Changing a minibinder against a phasin domain-containing protein

The target is a phasin domain-containing protein.

Target sequence: MTTPSPFENGLRLMADQQQRAARSLINLIEMISTTSHRYAQDTTAFTQEALALMNEAAKKQDPSAIAELQKQWAATCLKYGQDQTKATMQFVEQCGKQALTVAAHVPPETPAAAPSPEAPPVKAPRPAPKSKKTQD

Starting binder: SALGFFRRSVKNFINAARLYMKAGDAEKAKERLREVIEELEAYVKRAEKKLKEEKNLSKAGRKLIEEIIKALKKAVKDNEEVVKEPP

A model of the two together, with the target as the first chain:
């Protein structure tokens, strides 16, 4: 068994760095996918509740019953907004935990929250390395 | 950004591999390159599968995953070119 040269040790450390960076990209894809599933689930639940309320409204002619359905509609919309906010906050939290794990003791930068179902907040707040870092 | 960090890590690894090829054992350096290529190719397949299976992506989310796949594929190509270099 030969003693590893400084070049062999350096190459191993650079391979490890690249592997960790590639894994971070895969983890980001998984977080985007998980958030998309949560948005889809919340949207399905909202749609089912909205259709049920519209069907009930179509059957009723009593003004007080229609007023109650309008209140339920407002509550349903509020819950949907709260669920979307929660999903966004969980995504931001997960991104922050991942960045903190990599950049120990460096304050994480939180990406701006986006309440749009079109764009999860996937801006990476991680600082770009200015130079090579030794990784073990 | 995570993409920027990855791209720099690829350049750093390739530079180190070239130095090892010149200063020591080209076959050991190329063996490490081949191991990295296999791992990156597995990540490309995993990312492409996720993109194909995910039906509820926003336009921005889809575009970001596509950029990640492009960066991974470029890293595979760049490493393959170094394996072909003479010692």
């Amino acid at each position: 068994m030969t003693t590893p040269s400084p070049f062999e040790n350096g190459l191993r450390l650079m391979a490890d760095q690249q592997q960790r960076a590639a894994r971070s990209l895969i983890n980001l894809i998984e977080m985007i996918s998980t958030t998309s599933h949560r948005y889809a689930q919340d949207t399905t639940a909202f749609t089912q509740e909205a259709l049920a309320l519209m069907n009930e409204a179509a059957k009723k002619q009593d003004p007080s019953a229609i007023a109650e359905l309008q209140k339920q509609w407002a509550a349903t919309c509020l819950k949907y907004g709260q669920d979307q906010t929660k999903a966004t906050m969980q995504f931001v939290e997960q991104c922050g935990k991942q960045a903190l794990t990599v950049a120990a003791h460096v304050p994480p930068e939180t990406p701006a929250a986006a309440p749009s179902p079109e764009a999860p907040p996937v801006k990476a707040p991680r600082p770009a390395p200015k130079s090579k870092k030794t990784q073990d | 950004s995570a993409l920027g960090f990855f791209r720099r890590s690829v350049k750093n690894f390739i530079n180190a591999a070239r130095l090892y090829m010149k200063a020591g054992d080209a076959e050991k350096a190329k063996e490490r390159l081949r191991e990295v290529i296999e791992e990156l190719e597995a990540y490309v397949k995993r990312a492409e599968k996720k993109l194909k299976e995910e039906k509820n992506l926003s336009k921005a989310g889809r575009k970001l995953i596509e950029e990640i796949i492009k960066a991974l594929k470029k890293a595979v190509k760049d490493n393959e070119e170094v394996v072909k270099e003479p010692p």

Every structure and effect described here is a computed prediction, not a measurement.

Problem: Leu40, in the binder's second helix, grazes target Gln18 and Ala22. What verdict would you give Leu40Asn for predicted binding?

Solution: Favourable; predicted binding goes up. Asn40 hydrogen-bonds to target Gln19, so an amide probably suits this glutamine-rich patch better than leucine. This variant becomes the current lead.

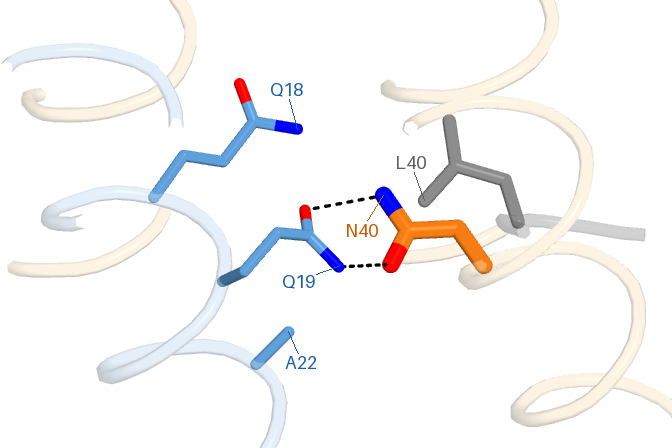
Leu40Asn beside target Gln18, Gln19 and Ala22, with the old side chain gray, the new one orange and target residues blue. These views use one predicted model apiece and draw its polar contacts as dashes; the text follows the consensus of the predictions, so the two can differ.

Problem: Binder Arg32 contacts target Leu11 and Ala15, Ala47 brushes Ile26 and Ile29, Glu54 hydrogen-bonds to Ser33 and His37, and Ile68 sits against Leu25, Leu28 and Ile29. Good or bad for binding: Arg32Leu/Ala47Ile/Glu54Leu/Ile68Tyr?

Solution: Very bad, by prediction. No reliable bound arrangement emerges. Crowding at 47 and 68 or the removal of Glu54's polar group could be responsible.

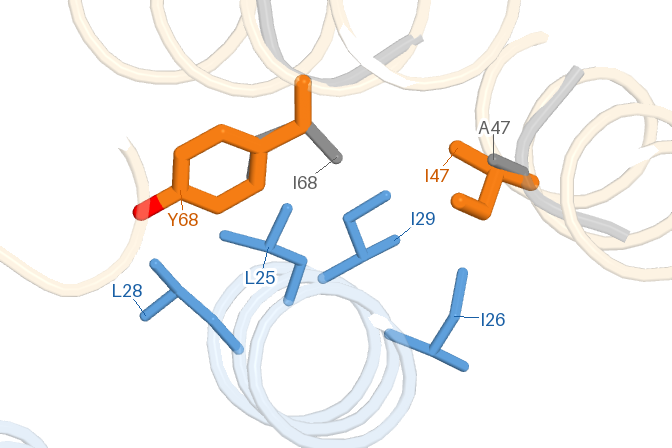
Ile68Tyr and Ala47Ile laid onto the earlier pose, near target Leu25, Ile26, Leu28 and Ile29.

Problem: Binder Phe6 and Phe13 cover target residues from Leu11 to Leu25, Arg32 meets Leu11 and Ala15, and Asn79 grazes Gln18. Is binding impaired by Phe6Tyr/Phe13Trp/Arg32Tyr/Asn79Phe?

Solution: Yes, predicted binding is severely impaired. The binder cannot be placed with confidence. Added aromatic bulk may overfill the interface, though no single change can be blamed.

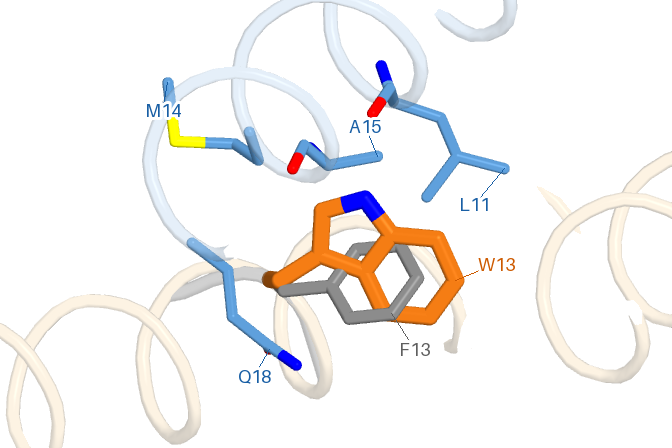
Phe13Trp laid onto the earlier pose, near target Leu11, Met14, Ala15 and Gln18.

Problem: Binder Ser1 has no lasting contact, Phe5 touches target Val102, Ser9 touches Gln17 and Gln18, and Ile68 meets Leu25, Leu28 and Ile29. Should Ser1Leu/Phe5Glu/Ser9Gln/Ile68Leu be considered a gain-of-binding variant?

Solution: No, it is predicted to lose binding. Glu5 and Gln9 keep their partners, but binder Leu68 and Leu3 both lose target Leu25. Disturbed hydrophobic packing is one possible cause.

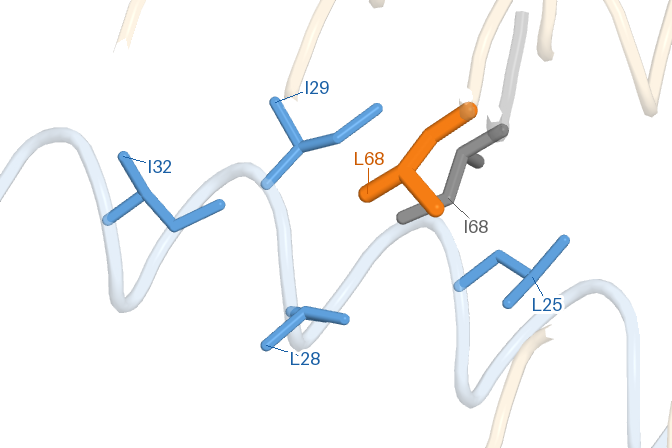
Ile68Leu beside target Leu25, Leu28, Ile29 and Ile32.

Problem: In the binder's second helix, Asn40 hydrogen-bonds to target Gln19, and Arg46 just reaches Ile26 and Glu30. Does the binder bind better with Asn40Arg/Arg46Glu?

Solution: No, about the same in prediction. Arg40 hydrogen-bonds to target Gln18 and Gln19, while Glu46 brings negative charge near target Glu30. The effects may cancel, and the current lead stands.

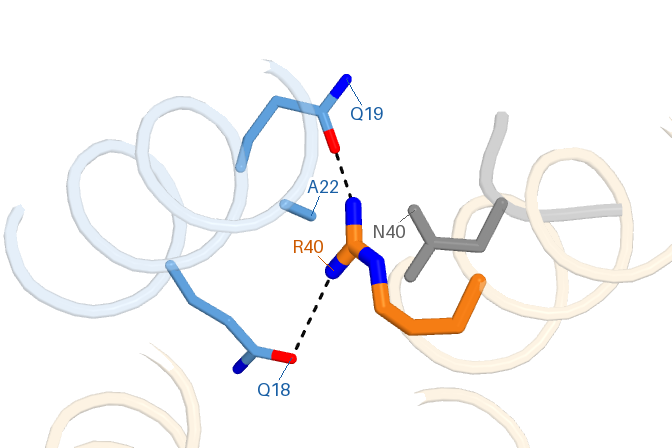
Asn40Arg beside target Gln18, Gln19 and Ala22.

Problem: Binder Asn56, in a loop, touches target Ala40, and Leu64, in the third helix, touches Ile32. Is Asn56Leu/Leu64Ile worse at binding than the current lead?

Solution: No, it is modelled as equivalent. Leu56 adds target His37 and Ile64 keeps Ile32. This end of the interface seems tolerant, but the variant is not kept.

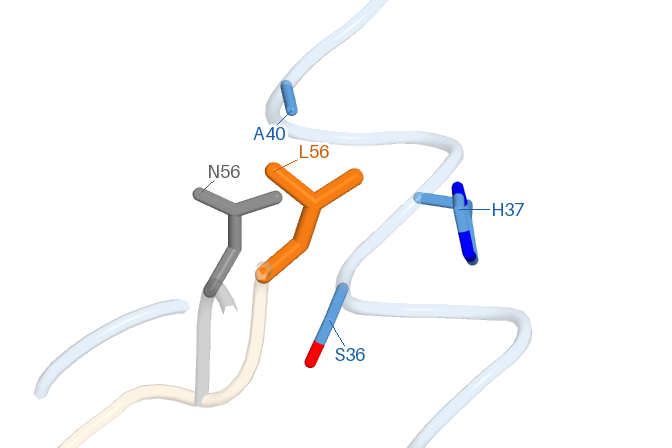
Asn56Leu beside target Ser36, His37 and Ala40.

Problem: Binder Ser1 has no steady partner, while Ile68 rests on target Leu25, Leu28 and Ile29. What verdict would you give Ser1Asn/Ile68Leu?

Solution: Unfavourable; predicted binding goes down. Asn1 finds no partner, and binder Leu68 and Leu3 again lose target Leu25. The repetition suggests that isoleucine's branching near the backbone fits here better than leucine's shape.

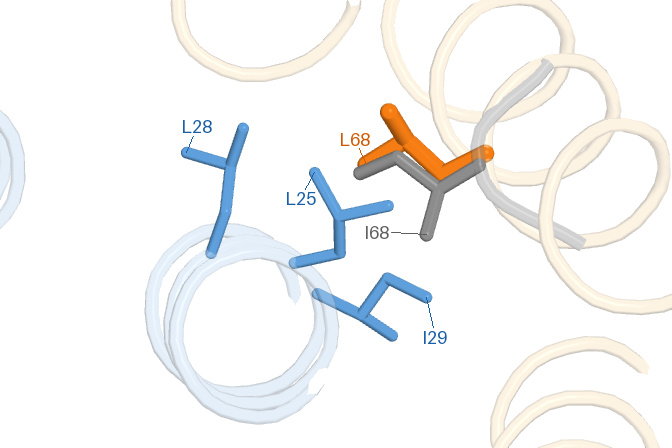
Ile68Leu beside target Leu25, Leu28 and Ile29.

Problem: Binder Arg32 lies against target Leu11 and Ala15, and loop residue Leu57 skims Ile32 and Ser36. Good or bad for binding: Arg32Ile/Leu57Phe?

Solution: Neither, by prediction. Binder Ile32 contacts target Leu11 and Arg12, and Phe57 contacts target Ile32 and Ser33. Binder Asn40 loses its hydrogen bond, perhaps offsetting the new packing. The current lead stands.

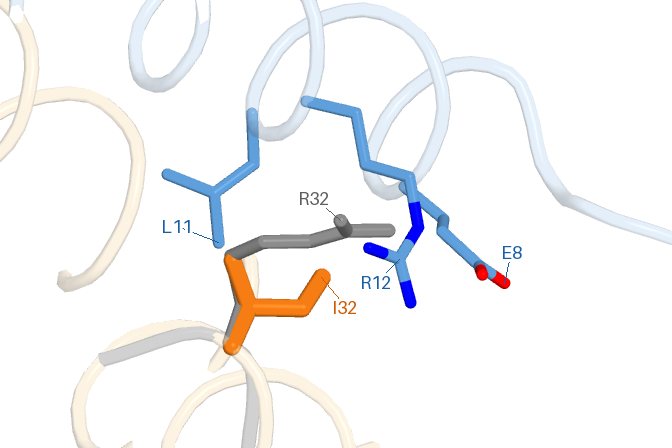
Arg32Ile, with the old binder laid onto the new pose, near target Glu8, Leu11 and Arg12.

Problem: Arg8, in the binder's first helix, makes no steady target contact. Is binding impaired by Arg8Thr?

Solution: No, predicted binding is preserved. Thr8 has no steady partner either, which probably explains the indifference. Arg8 stays.

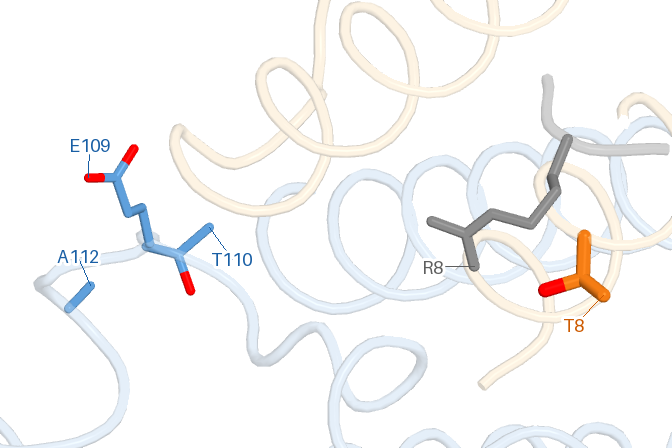
Arg8Thr near target Glu109, Thr110 and Ala112.

Problem: Binder Tyr20 covers target Phe7, Glu8 and Leu11, and Ile68 covers Leu25, Leu28 and Ile29. Should Tyr20Asn/Ile68Val be considered a gain-of-binding variant?

Solution: No, the predicted effect is neutral, so it is not kept. Asn20 hydrogen-bonds to the backbone of target Phe7 and Glu8, possibly compensating for the missing ring. Val68, branched like isoleucine, retains target Leu25 and Ile29.

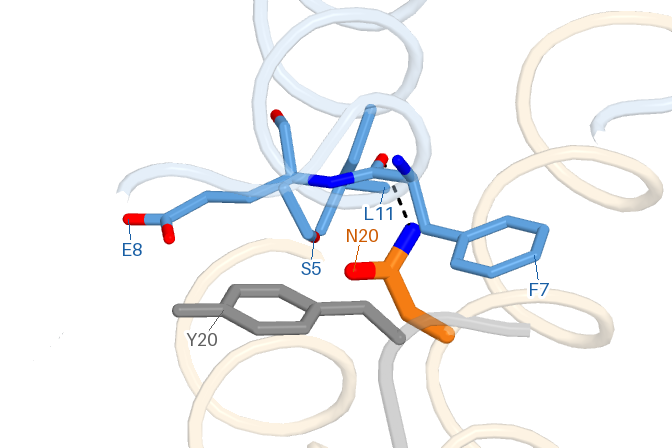
Tyr20Asn beside target Ser5, Phe7, Glu8 and Leu11.

Problem: Binder Ala2 grazes target Leu25, and Glu39 hydrogen-bonds to Gln19. Does the binder bind better with Ala2Arg/Glu39Asn?

Solution: No, predicted binding is about the same. Arg2 hydrogen-bonds to target Ser24, Gln98 and the Cys95 backbone, but binder positions 39 and 40 lose their bonds to Gln19. Gains may balance losses, and the current lead stands.

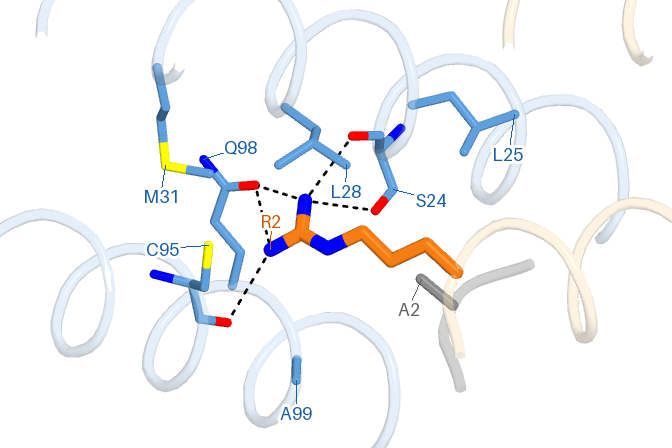
Ala2Arg beside target Ser24, Leu28, Cys95 and Gln98.

Problem: Binder Phe5 touches target Val102, Ala16 touches Leu11 and Met14, Arg32 touches Leu11 and Ala15, and Asn56 touches Ala40. Is Phe5Leu/Ala16Met/Arg32Tyr/Asn56Leu worse at binding than the current lead?

Solution: No, it is predicted to be better, and it becomes the current lead. Leu5 adds target Ala103, Met16 adds Gly10, Leu56 adds His37, and Tyr32 hydrogen-bonds to Glu8 and Arg12. Broader coverage probably helps, though the credit cannot be divided. Tyr32 also appeared in a variant that fared very poorly, so its companions evidently matter.

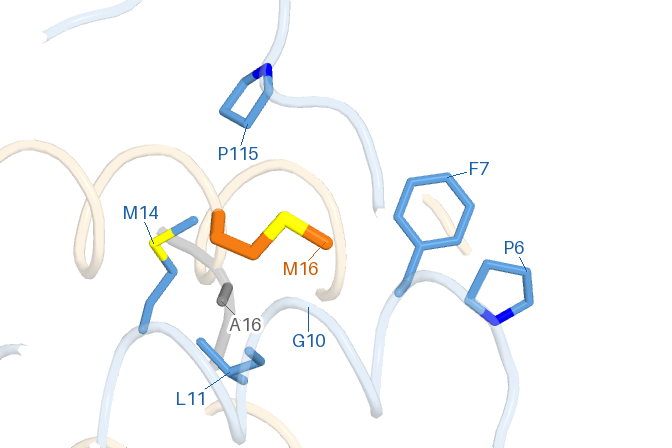
Ala16Met beside target Phe7, Gly10, Leu11 and Met14.

Problem: Binder Val10 contacts target Gln18, Lys11 has no steady partner, Phe13 covers Leu11, Met14 and Ala15, and Glu39 now only brushes Gln19. What verdict would you give Val10Ala/Lys11Tyr/Phe13Leu/Glu39Gln?

Solution: Neutral; predicted binding is flat. Leu13 trades target Leu11 for Gln18, while the other three new residues make little or no contact. Leucine apparently covers enough of this patch, but the variant is not kept.

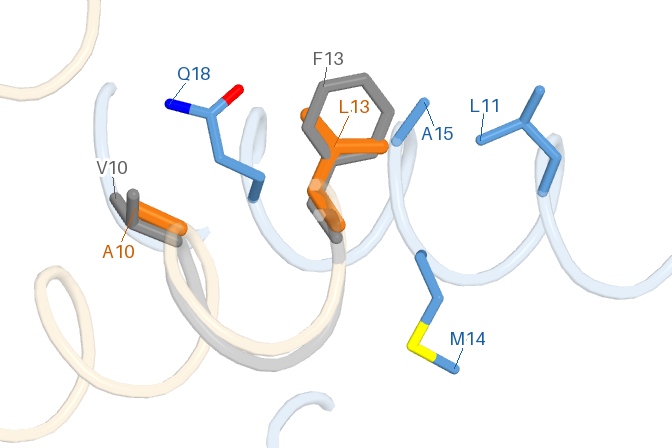
Phe13Leu and Val10Ala beside target Leu11, Met14, Ala15 and Gln18.

Problem: Binder Ala2 skims target Ser24, Leu25 and Leu28, and Tyr43 rests on Ala22 and Ile26. Good or bad for binding: Ala2Leu/Tyr43Lys?

Solution: Good, by prediction, and this becomes the current lead. Leu2 nestles among target Leu28, Gln98, Ala99 and Val102. Lys43 lies along Ala22, Arg23 and Ile26 and hydrogen-bonds to Gln19, as binder Asn40 does once more. Either the hydrophobic filling or the polar bonds could account for the gain.

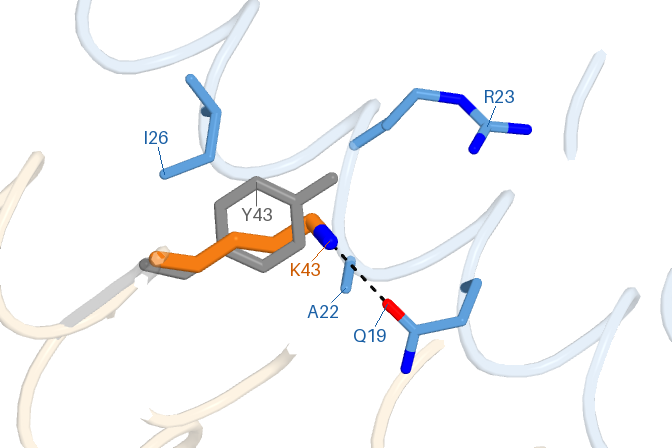
Tyr43Lys beside target Gln19, Ala22, Arg23 and Ile26.

Problem: Binder Leu2 contacts target Leu28, Gln98, Ala99 and Val102, Ala23 touches Phe7, Lys50 forms a salt bridge with Glu30, and Leu56 meets His37 and Ala40. Is binding impaired by Leu2Ser/Ala23Met/Lys50Phe/Leu56Asn?

Solution: Yes, predicted binding is greatly impaired. Ser2 makes only glancing contact, Phe50 cannot form the salt bridge, and Asn56 loses target His37, while Met23 keeps Phe7. These losses plausibly add up.

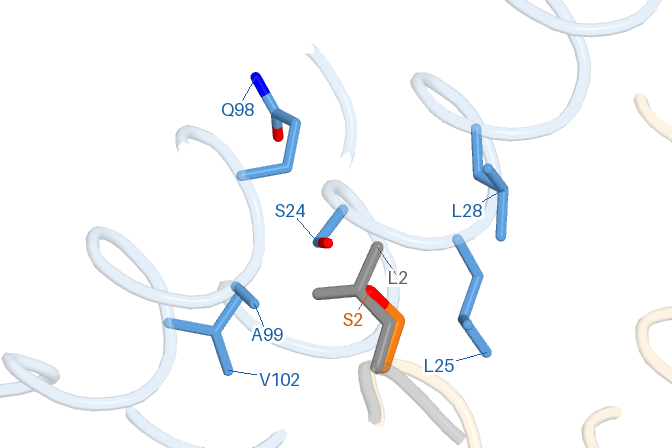
Leu2Ser beside target Ser24, Leu25, Leu28, Gln98, Ala99 and Val102.

Problem: Binder Tyr20 covers target Phe7, Glu8 and Leu11, and Ala47 lightly touches Ile26 and Ile29. Should Tyr20Gln/Ala47Leu be considered a gain-of-binding variant?

Solution: No, it loses predicted binding. Gln20 hydrogen-bonds to the target Glu8 backbone but loses Leu11, which Asn20 had retained. Leu47 presses on Ile26 and Ile29, while binder Arg46 loses Ile26. Lost packing at 20 or crowding at 47 may be the cause.

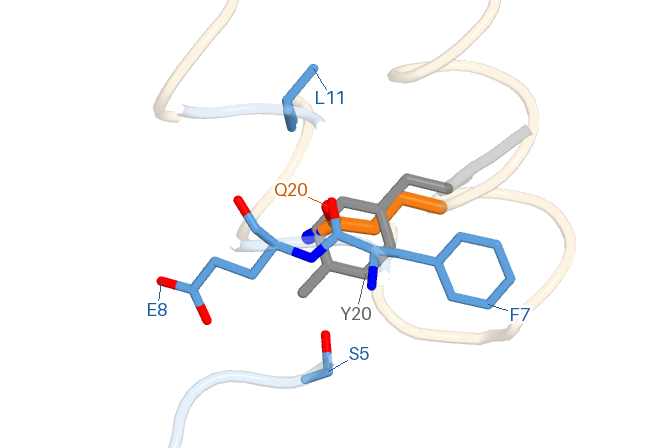
Tyr20Gln beside target Ser5, Phe7, Glu8 and Leu11.

Problem: Ser9, in the binder's first helix, touches target Gln18 and Val106. Does the binder bind better with Ser9Leu?

Solution: No, it is predicted to bind worse. Leu9 adds target Gln17, but binder Leu2 shifts from Leu28, Gln98 and Ala99 toward Ser24 and Leu25. The larger side chain probably changes how the helix sits.

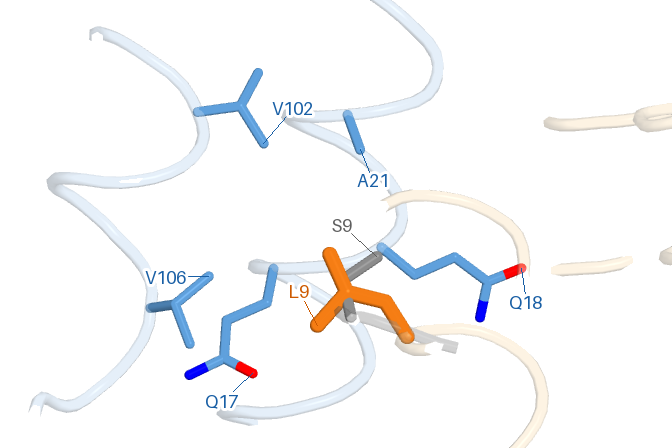
Ser9Leu beside target Gln17, Gln18, Ala21, Val102 and Val106.

The best design carries Ala2Leu/Phe5Leu/Ala16Met/Arg32Tyr/Leu40Asn/Tyr43Lys/Asn56Leu. It is predicted to bind far better than the start, with a confidently modelled interface.

Final binder: SLLGLFRRSVKNFINMARLYMKAGDAEKAKEYLREVIEENEAKVKRAEKKLKEEKLLSKAGRKLIEEIIKALKKAVKDNEEVVKEPP

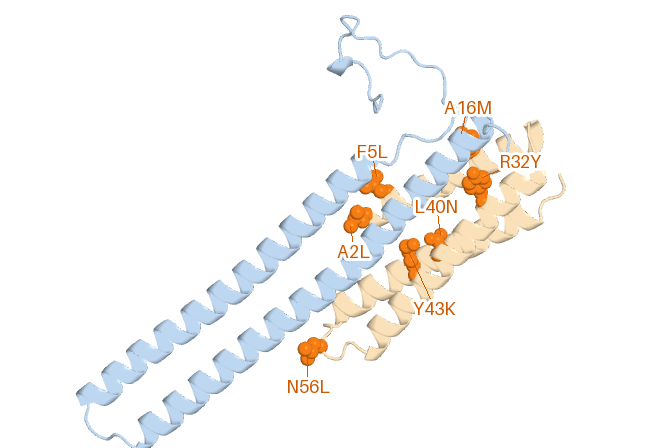
The final complex, with the target pale blue, the binder pale orange and side chains that differ from the start as orange spheres.

What does this target want? The predictions favour a hydrophobic face on the binder's first helix: Leu2 and Leu5 by target Ala99 and Val102, Leu3 and Phe6 on Leu25, and Phe13, Met16 and Tyr20 around Leu11. The third helix covers target Leu25 to Ile32 with Leu64, Ile65 and Ile68, and position 68 appears to prefer isoleucine or valine.

On the second helix and following loop, the predictions favour polar partners: Tyr32 for target Glu8 and Arg12, Asn40 and Lys43 for Gln19, positive Arg46 and Lys50 for Glu30, and Glu54 for Ser33 and His37. Only the preference at 40 comes from a change made alone.

The predictions argue against leucine at binder position 9, where small serine does better. Less certainly, since these changes came in groups, they discourage enlarging Ala47, putting leucine or tyrosine at 68, adding aromatic bulk at 6 and 13, and giving up Leu2 or Lys50.